# Editing a nanobody against a Helicobacter pullorum DUF6378 protein

The binder covers a mostly helical surface of a DUF6378 domain-containing protein from Helicobacter pullorum, where aromatic and aliphatic side chains lie among polar and charged ones. All structures and binding effects described here come from computation, not from experiment.

Target sequence: MNNEVKEILEQRGESYGDFNAVSGDFWRMVEIIQKGDAWGNLDYNAKTALIMVTMKLARIINGGLQKDSLLDIQGYIELILKNSVDIKEAK

Starting nanobody (VHH): QVQLQESGGGLVQAGGSLRLSCAASGSISNIISMDWDRQAPGKQRELVATITFSGRTHYADSVKGRFTISRDNAKNTVYLQMNSLKPEDTAVYYCNALVLNEFFDVVVYWGQGTQVTVSS

Predicted structure:
Amino acid sequence: MNNEVKEILEQRGESYGDFNAVSGDFWRMVEIIQKGDAWGNLDYNAKTALIMVTMKLARIINGGLQKDSLLDIQGYIELILKNSVDIKEAK
Amino acid sequence: QVQLQESGGGLVQAGGSLRLSCAASGSISNIISMDWDRQAPGKQRELVATITFSGRTHYADSVKGRFTISRDNAKNTVYLQMNSLKPEDTAVYYCNALVLNEFFDVVVYWGQGTQVTVSS
């Protein structure tokens, strides 16, 4: 990882909480969601978007509610609704 | 960037076995999971098997009990052991990886694919 990337991540850490805490919480949450019985069968649009939502949750729990994190979550949910083919309907 | 190279495909008689390999190289420290997918002629690509960061595995119903995904972390290589092969397993098999990049975006990388042909 080059120094420019490290500097960007450190700056974002100051805005969204400590980078090491966010990264650690992210990977712990990813491990949890990947243990779900349905995880492997999700399409790649859903997998990618749900992992990005997990990153935003890690930022929120470490840096507090920020509007850009909430809007990003909203955007990822819309991508799932638009692009995923196996969305189940509740009855 | 991540590069994925599949190998081990070929022609095999029904009831036979093959072992596919997918070697990962490049920026591989943040791989979230690695999958095997397959695509038969005229059909949509389908998931076959997944192995996650923590080693949990998932399988399509059509291959459960016949295929086993595994990982050798020292070689950064994922394997698909395919037993009791059937003609309907004939497809191009693709390795892919979900990777967290340095900007905290999730990117999917695909291999070139390896042909598996099962004759009756």

Residues are numbered sequentially along each chain, without an antibody numbering scheme. Every edit is in the binder, and each variant is compared with the parent sequence, the best design up to that point.

## I32L/L100F

In CDR1, I32 packs against target W27 and I51, with a backbone hydrogen bond to Q34. In CDR3, L100 lies against target F26, W27 and M55. A first look at I32L/L100F suggests that it helps predicted binding, and it becomes the parent sequence.

Both positions keep their partners, although binder F104 loses target L9 and F19. Phenylalanine may suit the aromatic patch better, but the two edits cannot be credited separately.

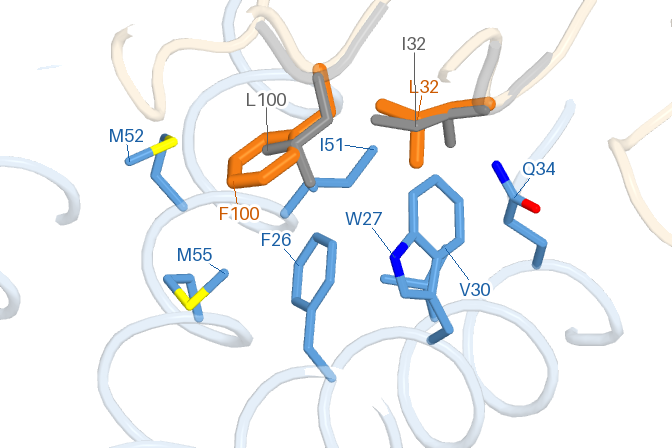
I32L/L100F near target F26, W27, I51 and M55, with old side chains gray, new ones orange and target residues blue. Each close-up shows one of several predicted models, with close polar atoms joined by dashes; the text follows the consensus of the predictions, so the two can differ.

## N30F

N30, in CDR1, rests against target W27. In the N30F variant, predicted recognition of the target is far poorer than in the parent sequence. No reliable pose emerges, so the cause is unclear, but an exposed tryptophan evidently need not favor an aromatic neighbor.

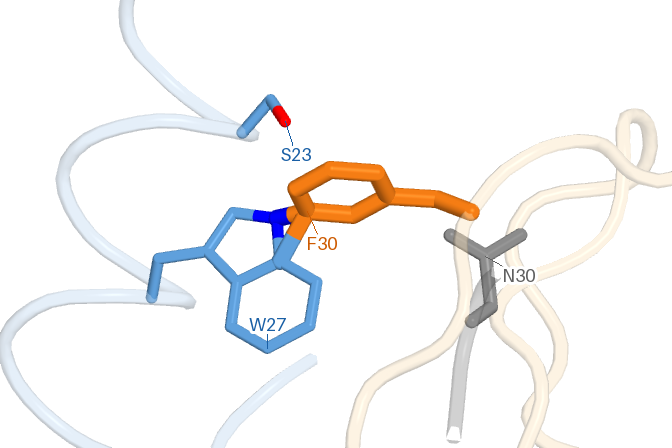
N30F beside target S23 and W27.

## D35W/F53M

Binder D35 hydrogen-bonds to target Y44 and forms a salt bridge with K47, while F53 in CDR2 covers target W27, V30 and E31. As modeled, D35W/F53M appears to impair binding severely.

The variant has no dependable pose. Replacing a small hydrogen-bond acceptor with a bulky indole could be responsible, as could removing the ring beside target W27.

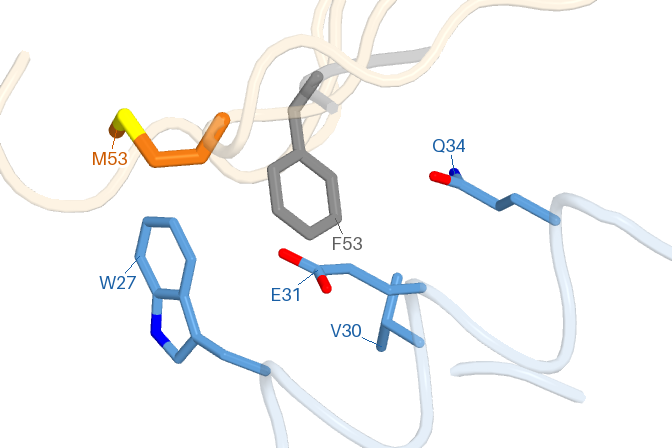
F53M with target W27, V30, E31 and Q34.

## T50L

T50, in CDR2, only grazes target G40. The T50L edit leaves predicted affinity about the same and is not retained.

Leucine makes only marginal contact, now with target K47, so its extra nonpolar surface seems to find little use. The salt bridge from binder D35 to K47 disappears, suggesting that this ion pair is dispensable.

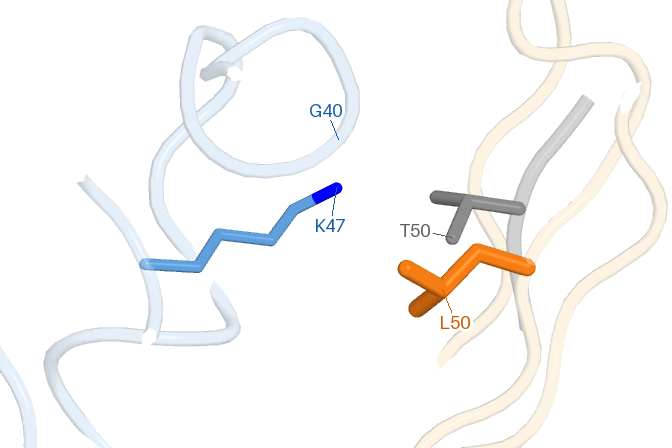
T50L near target G40 and K47.

## L32I/H58N

Binder L32 contacts target W27, I51 and, through its backbone, Q34. H58 in CDR2 hydrogen-bonds to the target Q34 backbone and lies over G40. What L32I/H58N does to predicted binding is reduce it sharply.

The complex is not modeled with confidence. Because isoleucine at position 32 is accommodated in the starting design, suspicion falls on losing the histidine, though H58N is not tested alone.

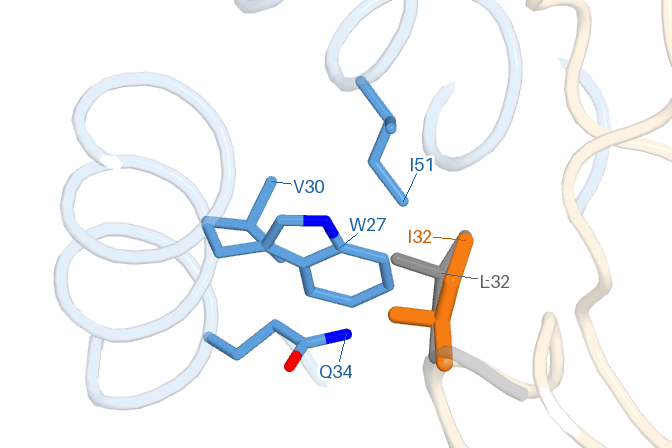
L32I near target W27, V30, Q34 and I51, with the variant overlaid on the parent pose.

## R56T

R56, in CDR2, packs against target K35, hydrogen-bonds to its backbone and forms a salt bridge with target D37. R56T in the binder strengthens predicted binding and is carried forward.

Threonine keeps only the packing against K35, so the contacts do not explain the gain. Possibly a short neutral residue avoids the cost of ordering a flexible, positive side chain beside a lysine.

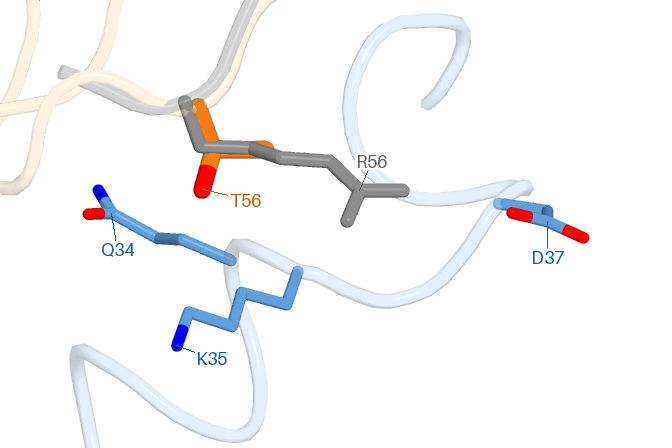
R56T with target Q34, K35 and D37.

## S54Y

S54, also in CDR2, sits against target E31. On inspection of the prediction, S54Y seems to hurt binding greatly.

Tyrosine still touches E31, but binder F53 loses target V30 and E31, and binder F100 loses target W27. The large ring probably disturbs the seating of these neighbors.

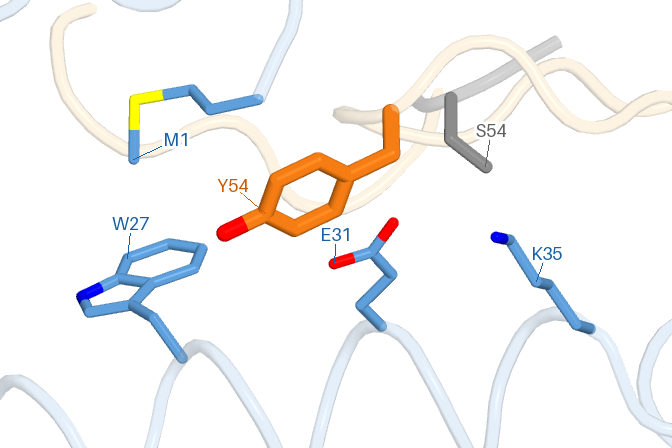
S54Y among target M1, W27, E31 and K35.

## N30L/S33T/L98V

Binder N30 contacts target W27, S33 brushes target Q34, and L98 lightly touches target K47, T48 and I51. With N30L/S33T/L98V, modeled recognition falls far below that of the parent sequence.

No convincing pose is found. The variant again makes position 30 hydrophobic and adds two beta-branched residues, which may strain the loops, but these effects cannot be separated.

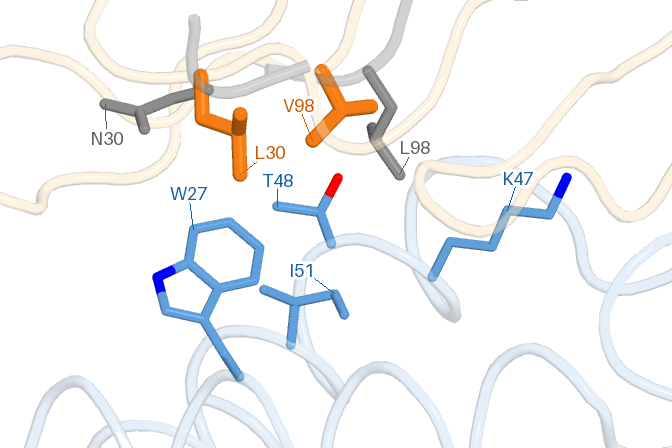
N30L and L98V near target W27, K47, T48 and I51.

## V106Y

V106, in CDR3, nestles against target T48, I51 and M52. The modeled edit here is V106Y, and it appears to impair binding heavily.

The binder can no longer be placed reliably. A likely reason is that this patch of helix has room for a compact side chain but not for a phenol ring.

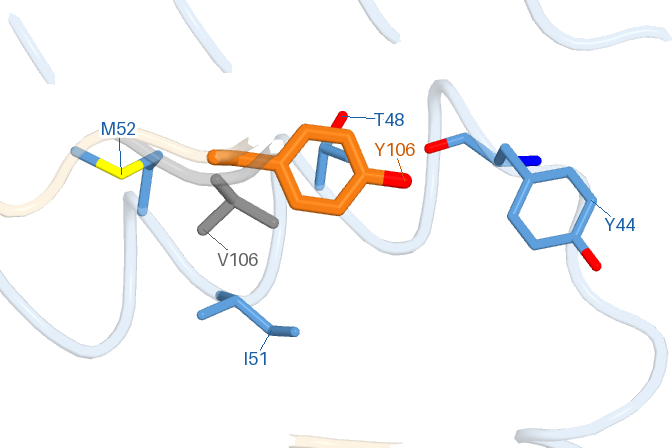
V106Y near target Y44, T48, I51 and M52, superposed on the parent pose.

## F53W/F100E/F104I

Binder F53 covers target W27, V30 and E31, and F100 covers target F26, W27 and M55. F104 only skims target M52 and M55. F53W/F100E/F104I severely compromises predicted affinity.

The pose is uncertain. A carboxylate would be costly to bury in the nonpolar patch facing position 100, although the other two edits may contribute.

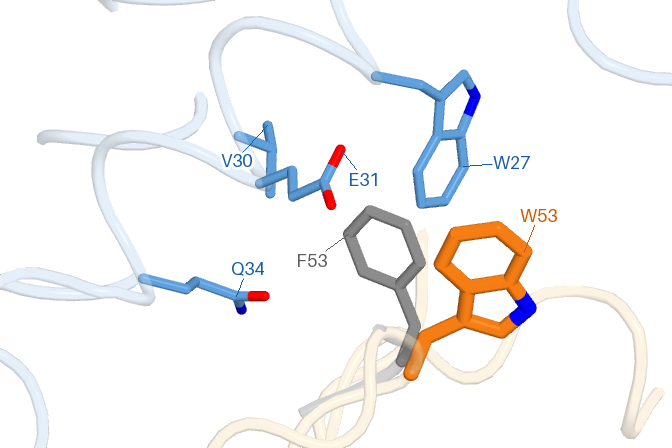
F53W near target W27, V30, E31 and Q34, overlaid on the parent pose.

## S29D/V108I

S29 in CDR1 has no persistent target contact, and V108 in CDR3 leans on target Y44. The computed effect of S29D/V108I is to improve binding, and both edits join the parent sequence.

I108 keeps Y44 and also reaches target T48, plausibly through its extra carbon. Binder D29 still makes no steady contact, though an indirect contribution is possible.

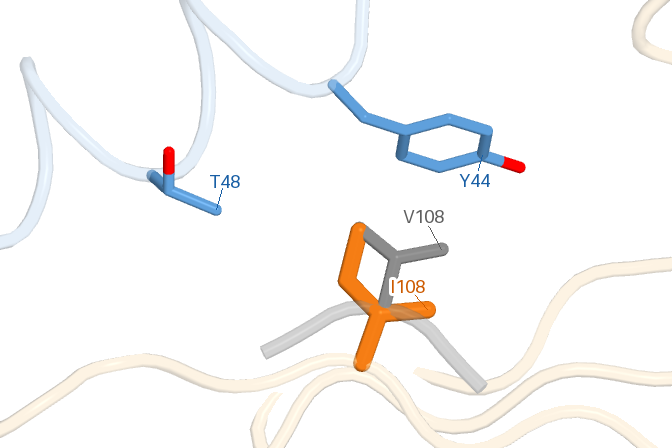
V108I beside target Y44 and T48.

## I28L/V106P

I28 in CDR1 has no lasting target contact, while binder V106 packs against target T48, I51 and M52. I28L/V106P in the binder weakens predicted binding.

Proline keeps all three partners, and L28 gains none. Binder F100 picks up target I51, while binder D35 stops packing against target Y44. Proline seems small enough for the site but may distort the CDR3 backbone; an effect of I28L is not excluded.

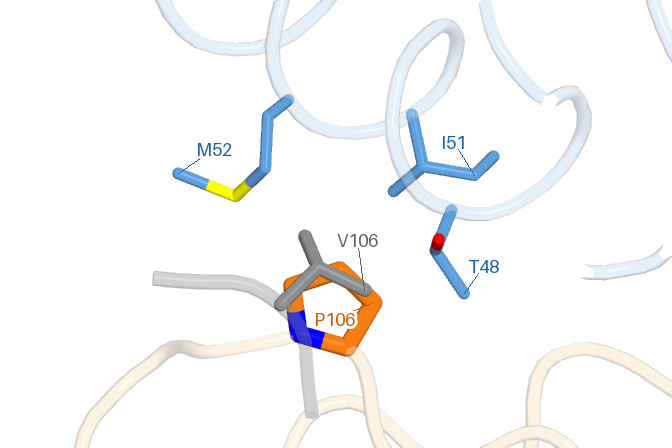
V106P against target T48, I51 and M52.

## I31V/L98M/D105G

All three binder residues make only slight contact: I31 with target W27, L98 with target T48 and I51, and D105 with target M52. Judged from the model, I31V/L98M/D105G seems to help binding, and it becomes the parent sequence.

M98 packs against target Y44 and K47, while V31 and G105 remain peripheral and binder I108 loses target T48. Flexible, unbranched methionine may fit better along the ring and the lysine's aliphatic stem, but its share of the gain is unknown.

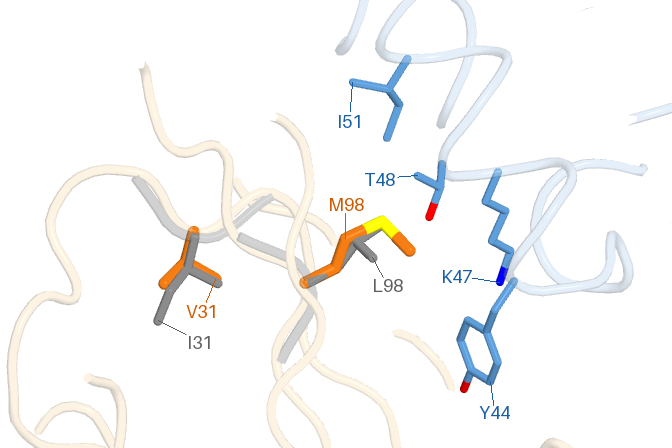
L98M and I31V, with target Y44, K47, T48 and I51 and the parent binder overlaid on the new pose.

## L32W/D35V

Binder L32 now packs against target W27, V30 and I51 and keeps its backbone bond to Q34. Binder D35 hydrogen-bonds to and packs against target Y44. Recognition by the L32W/D35V variant is predicted to be much poorer than by the parent sequence.

No trustworthy pose results. Tryptophan may overfill a leucine-sized space, and valine cannot hydrogen-bond through its side chain; either could account for the loss.

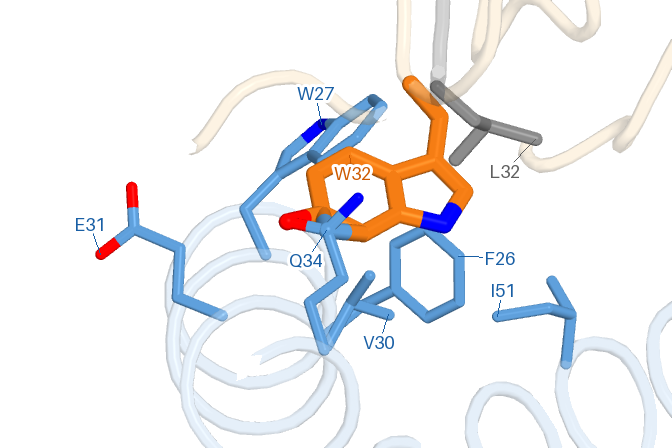
L32W among target F26, W27, V30, Q34 and I51.

## I108A

Binder I108 rests on target Y44. When I108A is modeled, it appears to impair binding.

Alanine makes no steady target contact, and new packing between binder N96 and Y44 does not compensate. This single edit suggests that position 108 needs enough nonpolar length to reach the tyrosine.

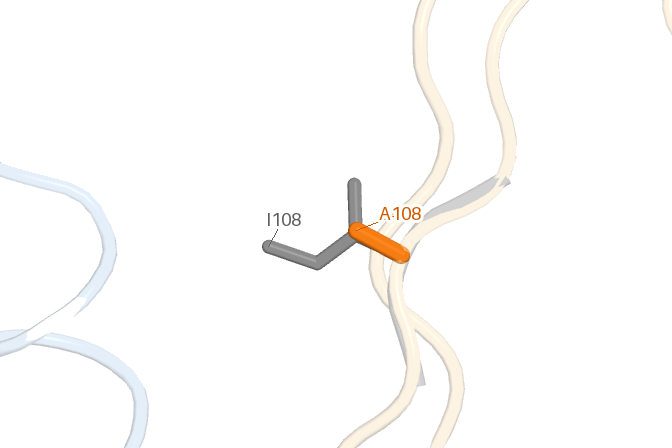
I108A, with the parent binder overlaid on the new pose and no target residue close enough to draw.

## S33K/F100V/V106D

Binder S33 grazes target Q34, F100 contacts target F26, W27 and M55, and V106 contacts target T48, I51 and M52. S33K/F100V/V106D is expected to compromise affinity drastically.

The model gives no reliable placement. Shrinking one hydrophobic contact and charging another are both plausible causes, and the added lysine may also matter.

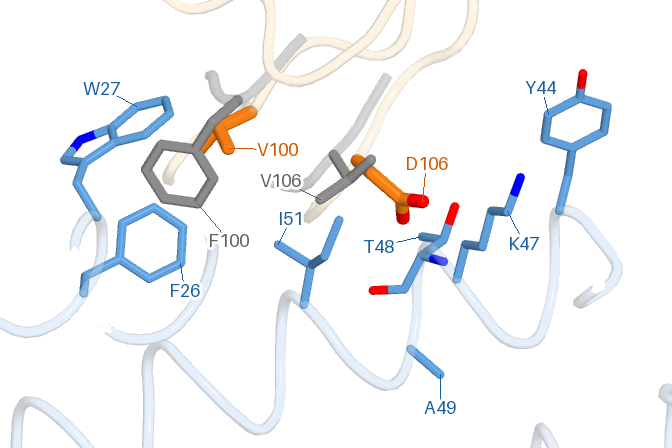
V106D and F100V near target F26, W27, T48 and I51, superposed on the parent pose.

## N30F/S54Q

Binder N30 touches target W27, and binder S54 touches target E31. Relative to the parent sequence, N30F/S54Q reduces predicted binding.

This time F30 has a defined position, against target R12 and W27. Q54 packs against E31 and hydrogen-bonds to its backbone. Binder F53 gains target Q34, while binder M98 loses target Y44. The added contacts bring no net benefit, perhaps because larger residues at these positions shift the binder away from its preferred fit.

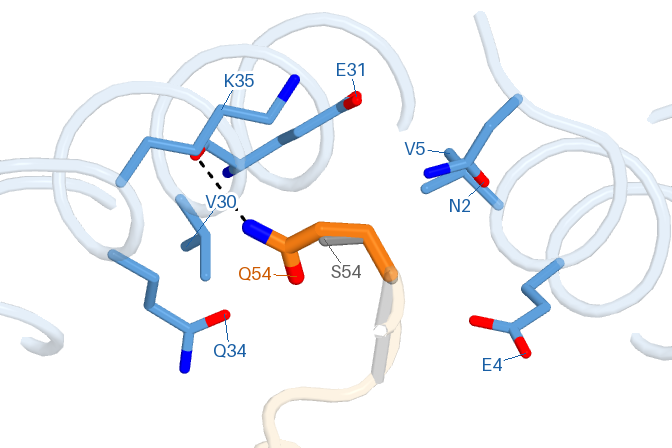
S54Q near target V30, E31, Q34 and K35, with the parent binder overlaid on the new pose.

## N96P/V106W

N96, at the base of CDR3, hydrogen-bonds to target Y44, and binder V106 fits against target T48, I51 and M52. N96P/V106W in the binder greatly weakens predicted binding.

No pose is well supported. Tryptophan probably crowds the site, as inferred for tyrosine, while proline cannot supply the asparagine's side-chain hydrogen bonding.

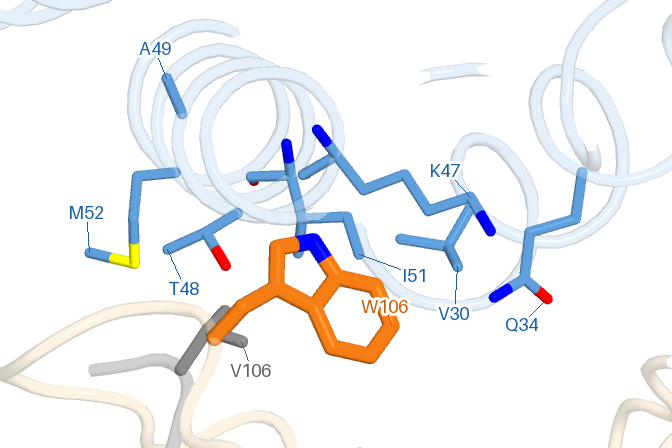
V106W near target K47, T48, I51 and M52, overlaid on the parent pose.

## The final design and what the target favors

The best design carries S29D/I31V/I32L/R56T/L98M/L100F/D105G/V108I. It is predicted to bind far better than the starting nanobody, with a confidently modeled interface.

Final sequence: QVQLQESGGGLVQAGGSLRLSCAASGSIDNVLSMDWDRQAPGKQRELVATITFSGTTHYADSVKGRFTISRDNAKNTVYLQMNSLKPEDTAVYYCNAMVFNEFFGVVIYWGQGTQVTVSS

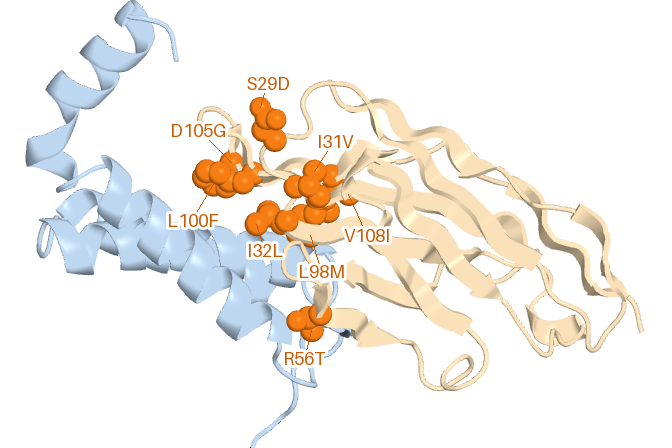
The final complex, with the target pale blue, the binder pale orange and side chains that differ from the start as orange spheres.

The predictions favor fitted hydrophobic side chains around target W27: leucine at binder position 32 and phenylalanine at 53 and 100. They also favor a compact valine at binder position 106, against target T48, I51 and M52.

Target Y44 takes both polar and nonpolar partners. Binder D35, D37 and N96 hydrogen-bond to it, while M98, I108 and W110 pack against it. Near target E31 through G40, the favored CDR2 has a small serine at 54, a short neutral threonine at 56 and a histidine at 58 that bonds to the target backbone. Neither starting salt bridge remains in the final model.

The clearest edits to avoid, each tested alone, are aromatic rings at binder positions 30, 54 and 106 and truncation at 108. Evidence from combined edits also argues, less firmly, against charge at 100 or 106, extra bulk at 32, and replacing the hydrogen-bonding residues at 35, 58 and 96. Overall, the predictions favor modest adjustments of fit over added bulk.